The target is a bacterial DUF3846 domain-containing protein.

Target sequence: MKEFEVTITETLQKSITVEAATREEAQAMVEEMWDKGDVVLDADHFVGAEFSCNDGQEIEADKPIEVLLVEPGQYARMTTIGSSLEDIQKVVGGYIQEAPFFRDPVTLVCNEEGKISGLPLNRAIRDDDGKIIDVVAGTFFICGAEGDHFSSIPKELQKKYEEKFKKPEAFLKMGRSIMAIPTEPTAANPKPDRKAPGMEL

Starting nanobody, numbered sequentially along the chain, as is the target: QVQLVETGGGLVQPGGSLKLSCAASGSISVIDFMGWYRQAPGKQRELVATMNNVGITLSEDSVKGRFTISRDNAKNTVYLQMNSLKPEDTAVYYCNADSVAELFEDYWGQGTQVTVSS

All structures and binding outcomes here are computed predictions, and none has been measured.

## Design 1: F33I and D106E

What happens when the binder takes F33I in CDR1 and D106E in CDR3? The design ranks far lower than its parent, the starting nanobody. F33 rests against the target strand at F171, L172 and K173, while D106 only grazes the target's K173, G175 and R176. The variant has no reliable pose. Losing the broad aromatic ring is a plausible cause, though the edits are not separated. Neither is kept.

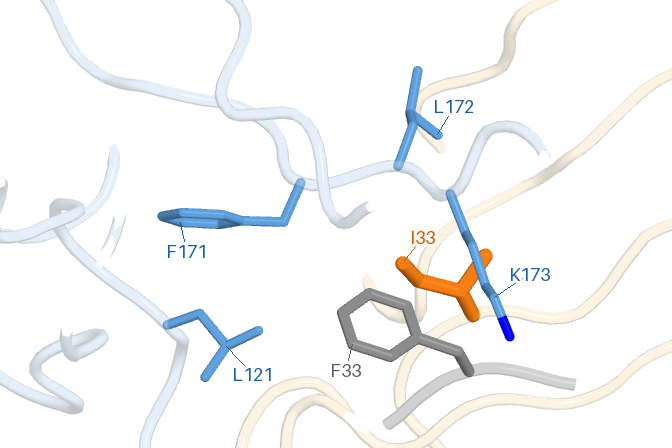
F33I beside target L121, F171, L172 and K173, with the old side chain gray, the new one orange and target residues blue. Throughout, dashed lines are the polar contacts of just the one model drawn; the text follows the consensus of the predictions, so the two can differ.

## Design 2: L58D and L103F

How do L58D in CDR2 and L103F in CDR3 fare? They are predicted to diminish binding, and both are dropped. L58 lies against the target's M174, whereas aspartate merely brushes M174 and L172. A short, charged side chain probably suits these greasy neighbours poorly. At 103, leucine's faint contact with target I133, D134 and I178 gives way to a phenylalanine with no consistent partner.

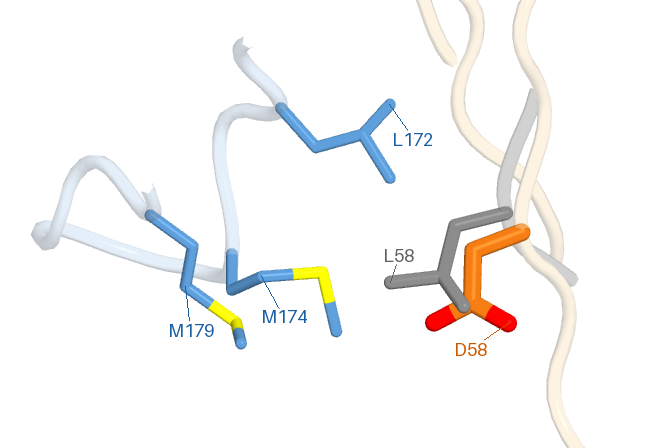
L58D with target L172, M174 and M179.

## Design 3: D32H and D98L

What if CDR1 takes D32H and CDR3 takes D98L? This design ranks lower, so the parent stays. H32 meets the target's L121 just as aspartate does. L98 still lies along target K173 and reaches I178, but cannot form D98's salt bridge to the lysine. Binder F33, I56 and L58 gain contacts, while V100 loses target V135. These mixed changes single out no cause.

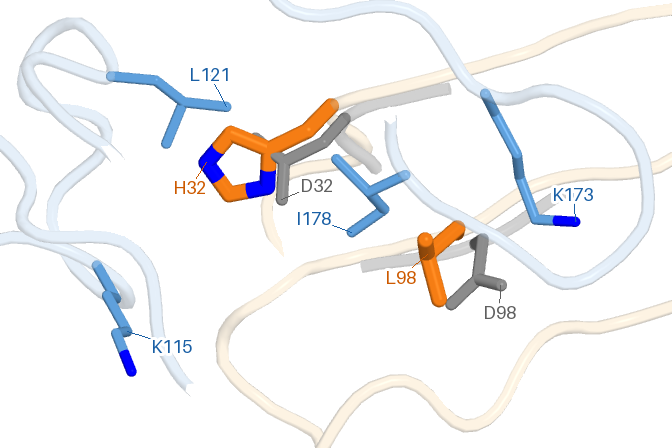
D32H and D98L with target K115, L121, K173 and I178.

## Design 4: V100Y

What does V100Y do at this CDR3 position? It is predicted to diminish binding and is set aside. Valine nestles against the target's K115, L121 and V135. Tyrosine keeps K115 and V135, reaches I178, and hydrogen-bonds to D134 and the V135 backbone, but gives up L121. The compact nonpolar fit against L121 may be worth more than the new bonds.

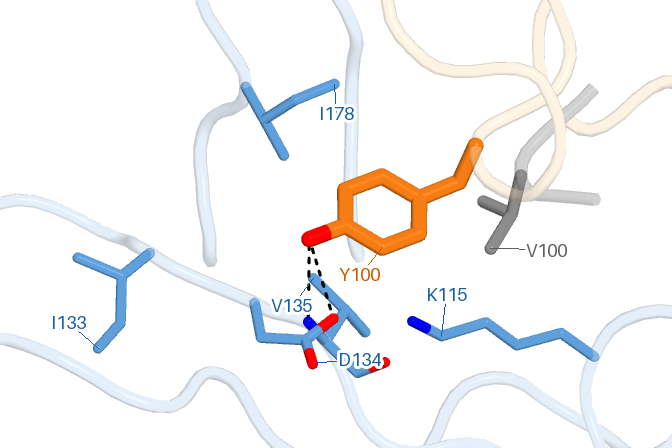
V100Y with target K115, I133, D134, V135 and I178, the old binder laid onto the new pose.

## Design 5: F33W and L58Y

What comes of pairing F33W with L58Y? The design ranks far below the parent and is discarded. F33 sits on target F171 to K173, and L58 on target M174. With larger rings at both positions, no dependable pose emerges. Crowding is possible, but this pair alone cannot show where.

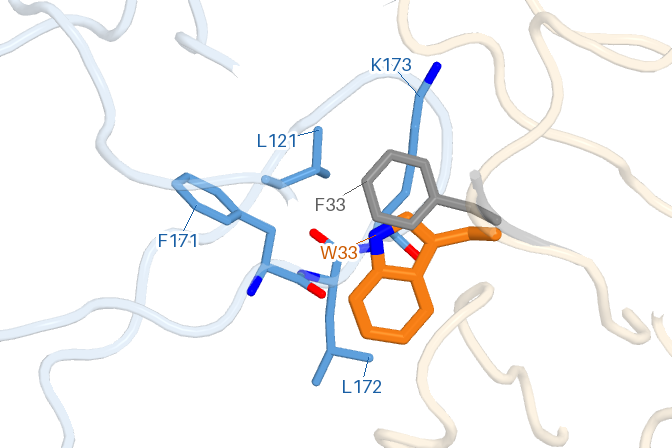
F33W with target L121, F171, L172 and K173, the variant laid onto the earlier design's pose.

## Design 6: L58Y and D98H

And if L58Y comes with D98H? The design ranks higher and becomes the parent. Y58 takes over leucine's contact with the target's M174, and aromatic rings generally pair well with methionine. H98 stays against target K173 without the salt bridge, so that bridge appears dispensable. Neither edit can be credited alone, but tyrosine's acceptance here casts suspicion on F33W in design 5.

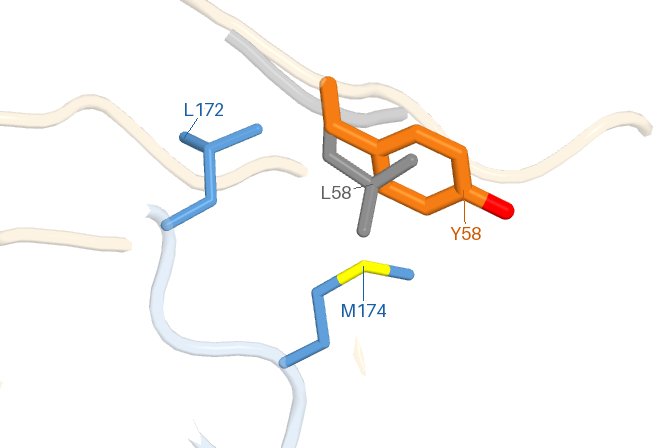
L58Y with target L172 and M174, the old binder laid onto the new pose.

## Design 7: S29R and I31T

How does CDR1 respond to S29R and I31T? Predicted binding diminishes, and the parent is unchanged. S29 skims the target's I116, K195 and L201, while arginine skims only I116. T31 loses isoleucine's light touch on target R194.

The pose moves, giving binder V30, F33 and I56 new contacts, but R194 no longer meets binder V30 or forms its salt bridge with D32. With so much rearranged, the cause is unclear.

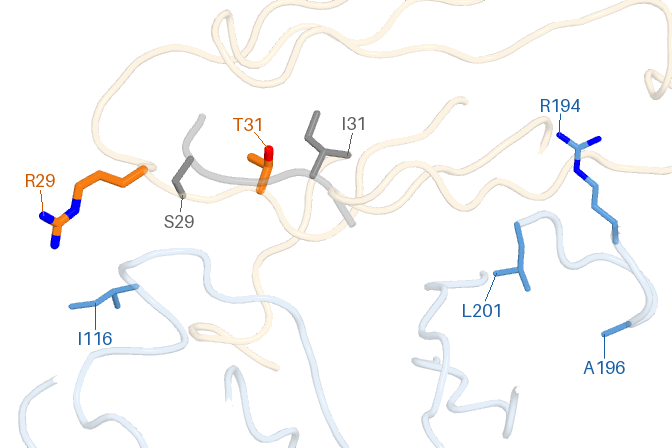
S29R and I31T with target I116, R194, A196 and L201.

## Design 8: H98Q and V100W

What follows from H98Q and V100W in CDR3? The design falls far down the ranking, and neither edit stays. In the parent, H98 leans on target K173, and V100 on target K115 and L121. The variant cannot be placed with confidence. Tryptophan may be too bulky for valine's site, in keeping with V100Y, though glutamine could contribute.

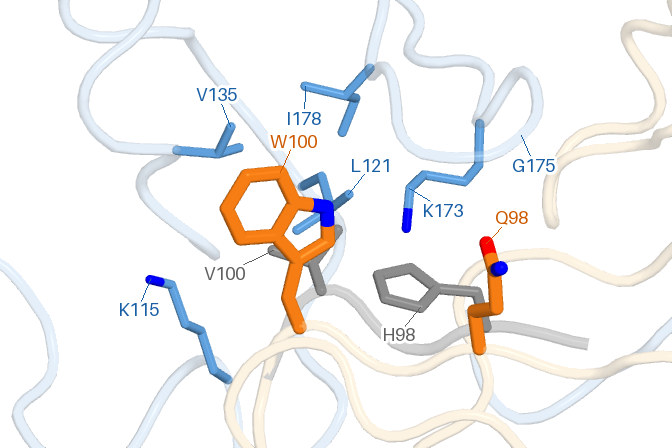
V100W and H98Q with target K115, L121, V135, K173, G175 and I178.

## Design 9: D32N

What is the effect of D32N alone? It is predicted to boost binding and is carried forward. D32 touches the target's L121 and forms a salt bridge with R194, whereas asparagine keeps only L121. The pose shifts, and binder V30 also leaves R194. In exchange, binder F33 reaches L121, I56 meets target P190, and T57 makes a backbone hydrogen bond with target N189. A neutral amide of similar size may sit more comfortably than a charge beside the nonpolar L121.

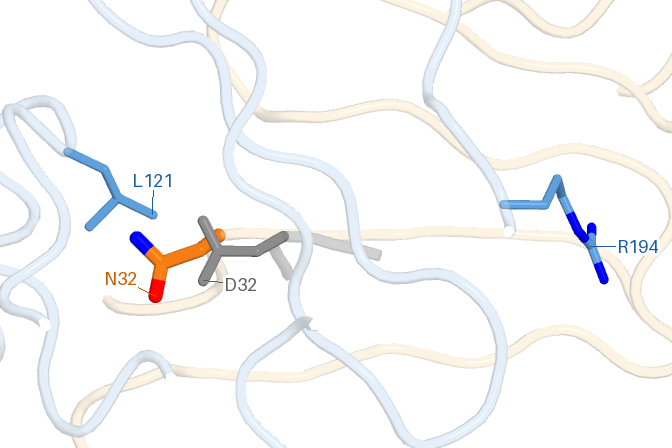
D32N with target L121 and R194.

## Design 10: F33G

What happens when F33G removes a side chain altogether? The design ranks far lower and is dropped. F33 now spans the target's L121, F171, L172, K173 and I178, and glycine holds none of them steadily. As the binder moves, its N52 and I56 find new contacts, but I56 leaves target P190, and the hydrogen bonds from binder T50 to the K173 backbone and from T57 to N189 disappear. This single edit suggests that the ring anchors the surrounding interface.

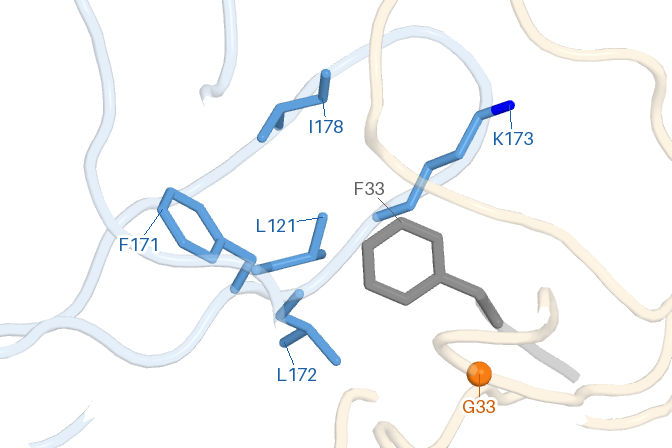
F33G with target L121, F171, L172, K173 and I178.

## Design 11: I56Q and D106W

How do I56Q in CDR2 and D106W in CDR3 compare with the parent? They are predicted to diminish binding sharply, so both go. I56 covers the target's L172 and P190, and D106 now forms a salt bridge with target K173. The variant yields no trustworthy pose. One edit puts a polar group on a nonpolar patch and the other removes a matching charge, so either could be responsible.

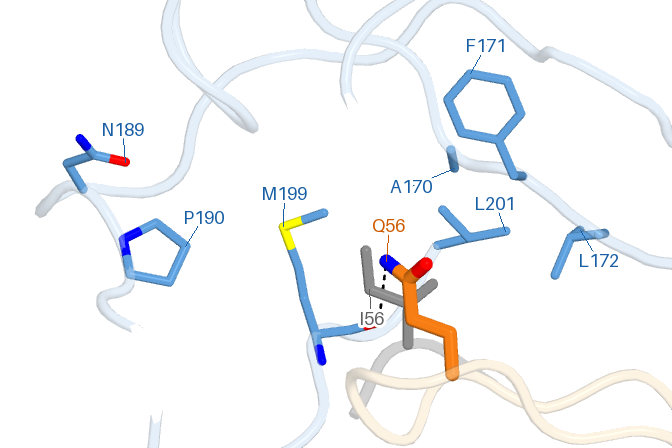
I56Q with target A170, F171, L172, N189, P190, M199 and L201.

## Design 12: F33W and H98N

What about F33W alongside H98N? The design ranks far lower, leaving the parent in place. Binder F33 and H98 both press on the target's K173, and H98 also reaches L201. No convincing pose remains to show what replaces these contacts. The result echoes design 5 and hints that tryptophan fits poorly at 33, though it again has a companion edit.

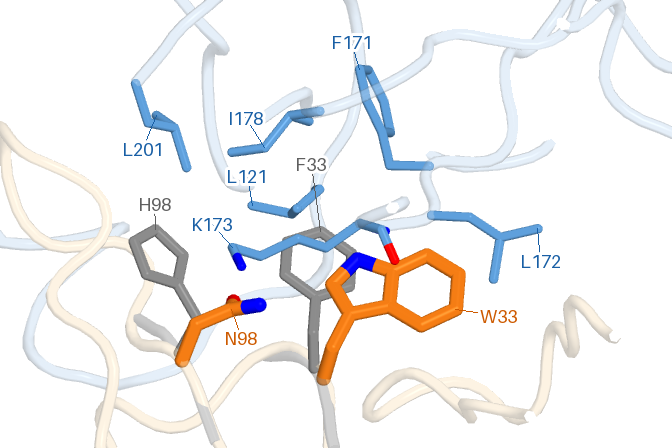
F33W and H98N with target L121, F171, L172, K173, I178 and L201, the variant laid onto the earlier design's pose.

## Design 13: M51Y and Y58V

How does CDR2 take M51Y and Y58V? Predicted binding diminishes greatly, and the pair is discarded. M51 scarcely reaches the target's L172, and Y51 has no stable contact. Y58 lies against target M174 and P192 and hydrogen-bonds to R194, while valine meets only L172. The pose shifts, costing the binder its T50 and T57 hydrogen bonds and the I56 contact with target P190. Valine may be too short to reach M174, although M51Y could also disturb the loop.

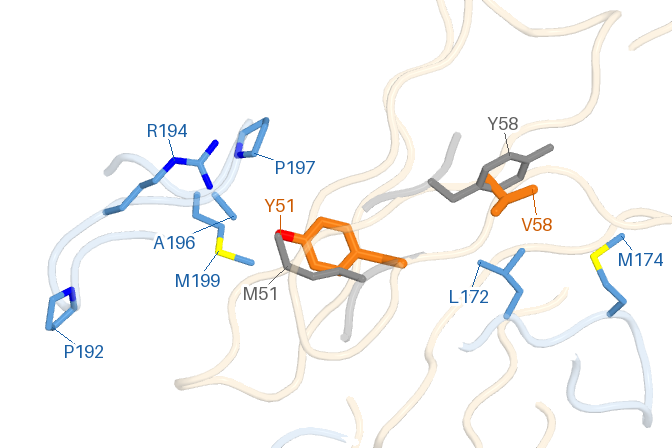
Y58V and M51Y with target L172, M174, P192, R194, A196, P197 and M199.

## Design 14: V100T

What does V100T, which swaps a methyl for a hydroxyl, do? It ranks far below the parent and is not kept. Valine sits firmly on the target's K115 and L121, but threonine only brushes them. Binder I56, T57 and Y58 also lose target P190, N189 and P192, respectively. Since the two side chains are nearly the same shape, the site appears to need nonpolar character as well as modest size.

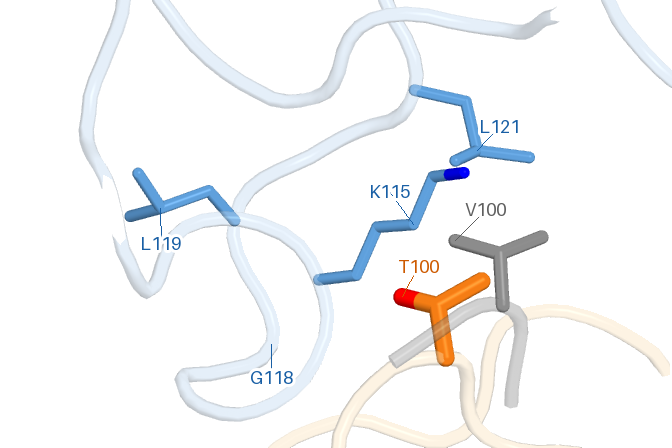
V100T with target K115, G118, L119 and L121, the old binder laid onto the new pose.

## Design 15: T50L and V100W

Where do T50L in CDR2 and V100W leave the design? It ranks far lower, and the parent stands. T50 touches the target's L172 and hydrogen-bonds to the K173 backbone, which a leucine side chain cannot do. Tryptophan again replaces the small valine beside target K115 and L121. With no reliable pose, the lost bond and the added bulk both remain possible causes.

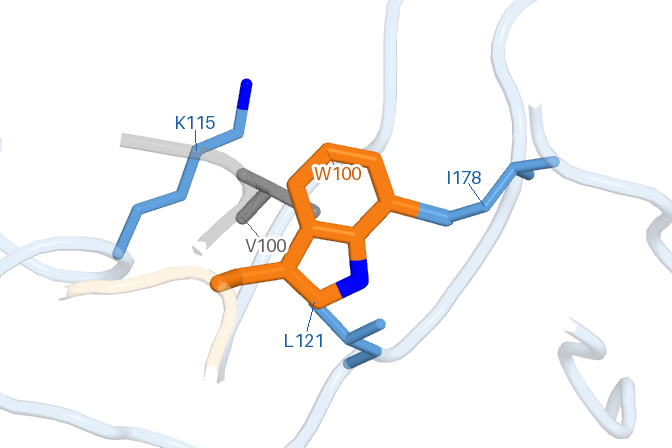
V100W with target K115, L121 and I178.

## Design 16: F33N and H98E

What results from F33N with H98E? The pair is predicted to diminish binding severely and is dropped. Asparagine lacks the broad face that F33 lays across the target's L121, strand F171 to K173, and I178. Glutamate could in principle pair with target K173, where H98 rests, but no credible pose appears. Losing the phenylalanine may be explanation enough, given F33G.

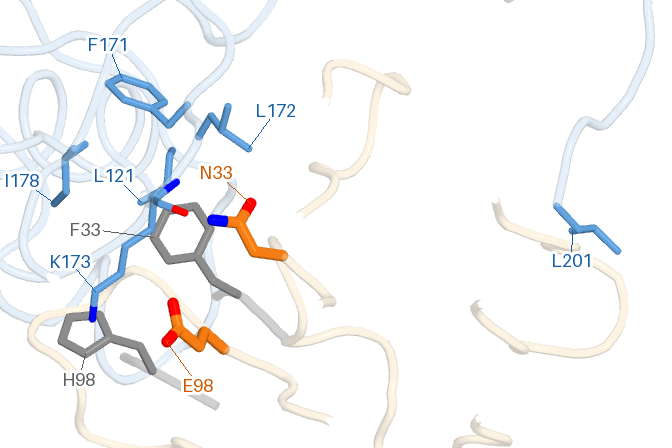
F33N and H98E with target L121, F171, L172, K173, I178 and L201.

## Design 17: S29L and I56L

How do S29L in CDR1 and I56L in CDR2 fare? The design ranks higher, and both edits pass into the new parent. S29 grazes the target's G118, while L29 has no lasting contact. L56 keeps isoleucine's hold on target L172 but leaves P190.

In the shifted pose, binder V100 gains a backbone hydrogen bond to target K115, while binder F33, T57 and Y58 lose target L121, N189 and P192, respectively. The new bond may help, but the contacts neither fully explain the gain nor assign it to one edit.

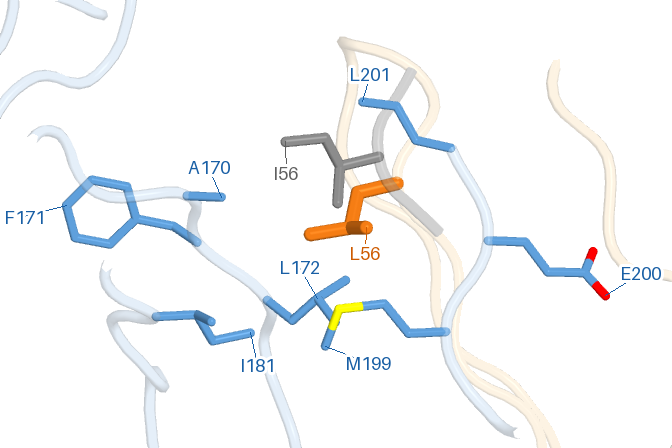
I56L with target A170, F171, L172, I181, M199, E200 and L201.

## Design 18: F33Y and F104Y

What if F33Y and F104Y each add a hydroxyl to a ring? The design ranks far lower, and neither edit is retained. F33 lies on the target's F171, L172, K173 and I178, while F104 in CDR3 just reaches target I133. The variant's pose is too uncertain to read. A hydroxyl may be unwelcome in the largely nonpolar site around 33, but F104Y cannot be excluded.

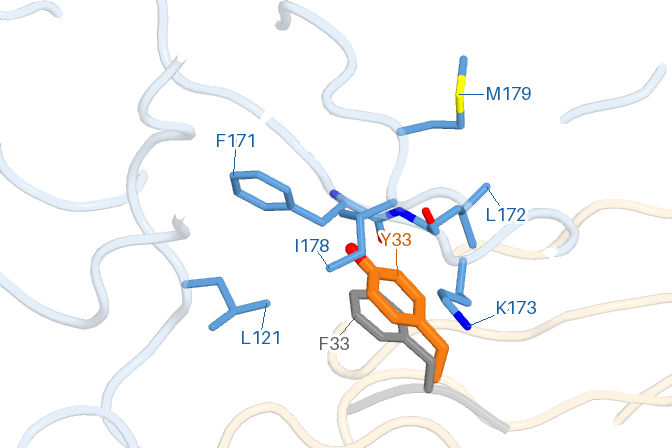
F33Y with target L121, F171, L172, K173, I178 and M179, the variant laid onto the earlier design's pose.

## The resulting design

Design 17 is the best overall. It carries S29L, D32N, I56L, L58Y and D98H, ranks far higher than the starting nanobody, and has a confidently predicted interface.

Its sequence: QVQLVETGGGLVQPGGSLKLSCAASGSILVINFMGWYRQAPGKQRELVATMNNVGLTYSEDSVKGRFTISRDNAKNTVYLQMNSLKPEDTAVYYCNAHSVAELFEDYWGQGTQVTVSS

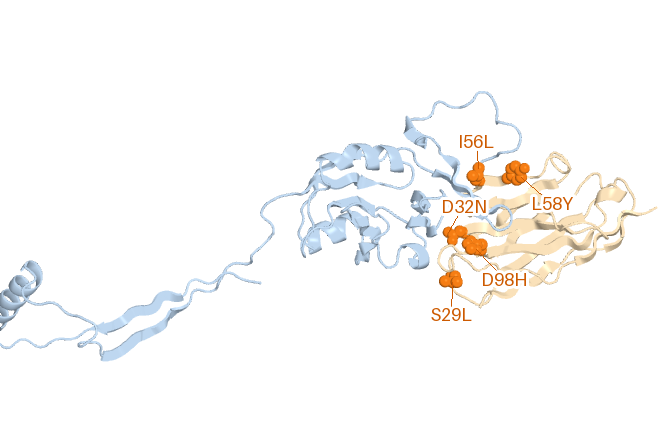
The final complex, with the target pale blue, the binder pale orange and side chains that differ from the start as orange spheres.

## What this target wants

The predictions favor a binder built around the target stretch from F171 to G175. Binder F33 covers F171, L172, K173 and nearby I178, and every design that replaces it ranks far lower, although only glycine is tried alone. Binder N52, T50 and framework Y37 hydrogen-bond to the target backbone at F171, K173 and G175, which argues for keeping their polar groups.

Alongside these, the favored designs have a nonpolar side chain at 56, leucine or isoleucine, on target L172, and tyrosine at 58, with framework L47, on target M174. Binder H98 rests on target K173, while D106 supplies the opposite charge. At the neighbouring patch, the predictions favor a compact, nonpolar V100 against target K115 and L121, and neutral asparagine over aspartate at 32.

They disfavor extra bulk or polarity at 100 and, less certainly because the edits are paired, short side chains at 58 and glutamine at 56. Salt bridges and hydrogen bonds alone are a poor guide: D32N gives up a bridge and ranks higher, while V100Y adds hydrogen bonds and ranks lower.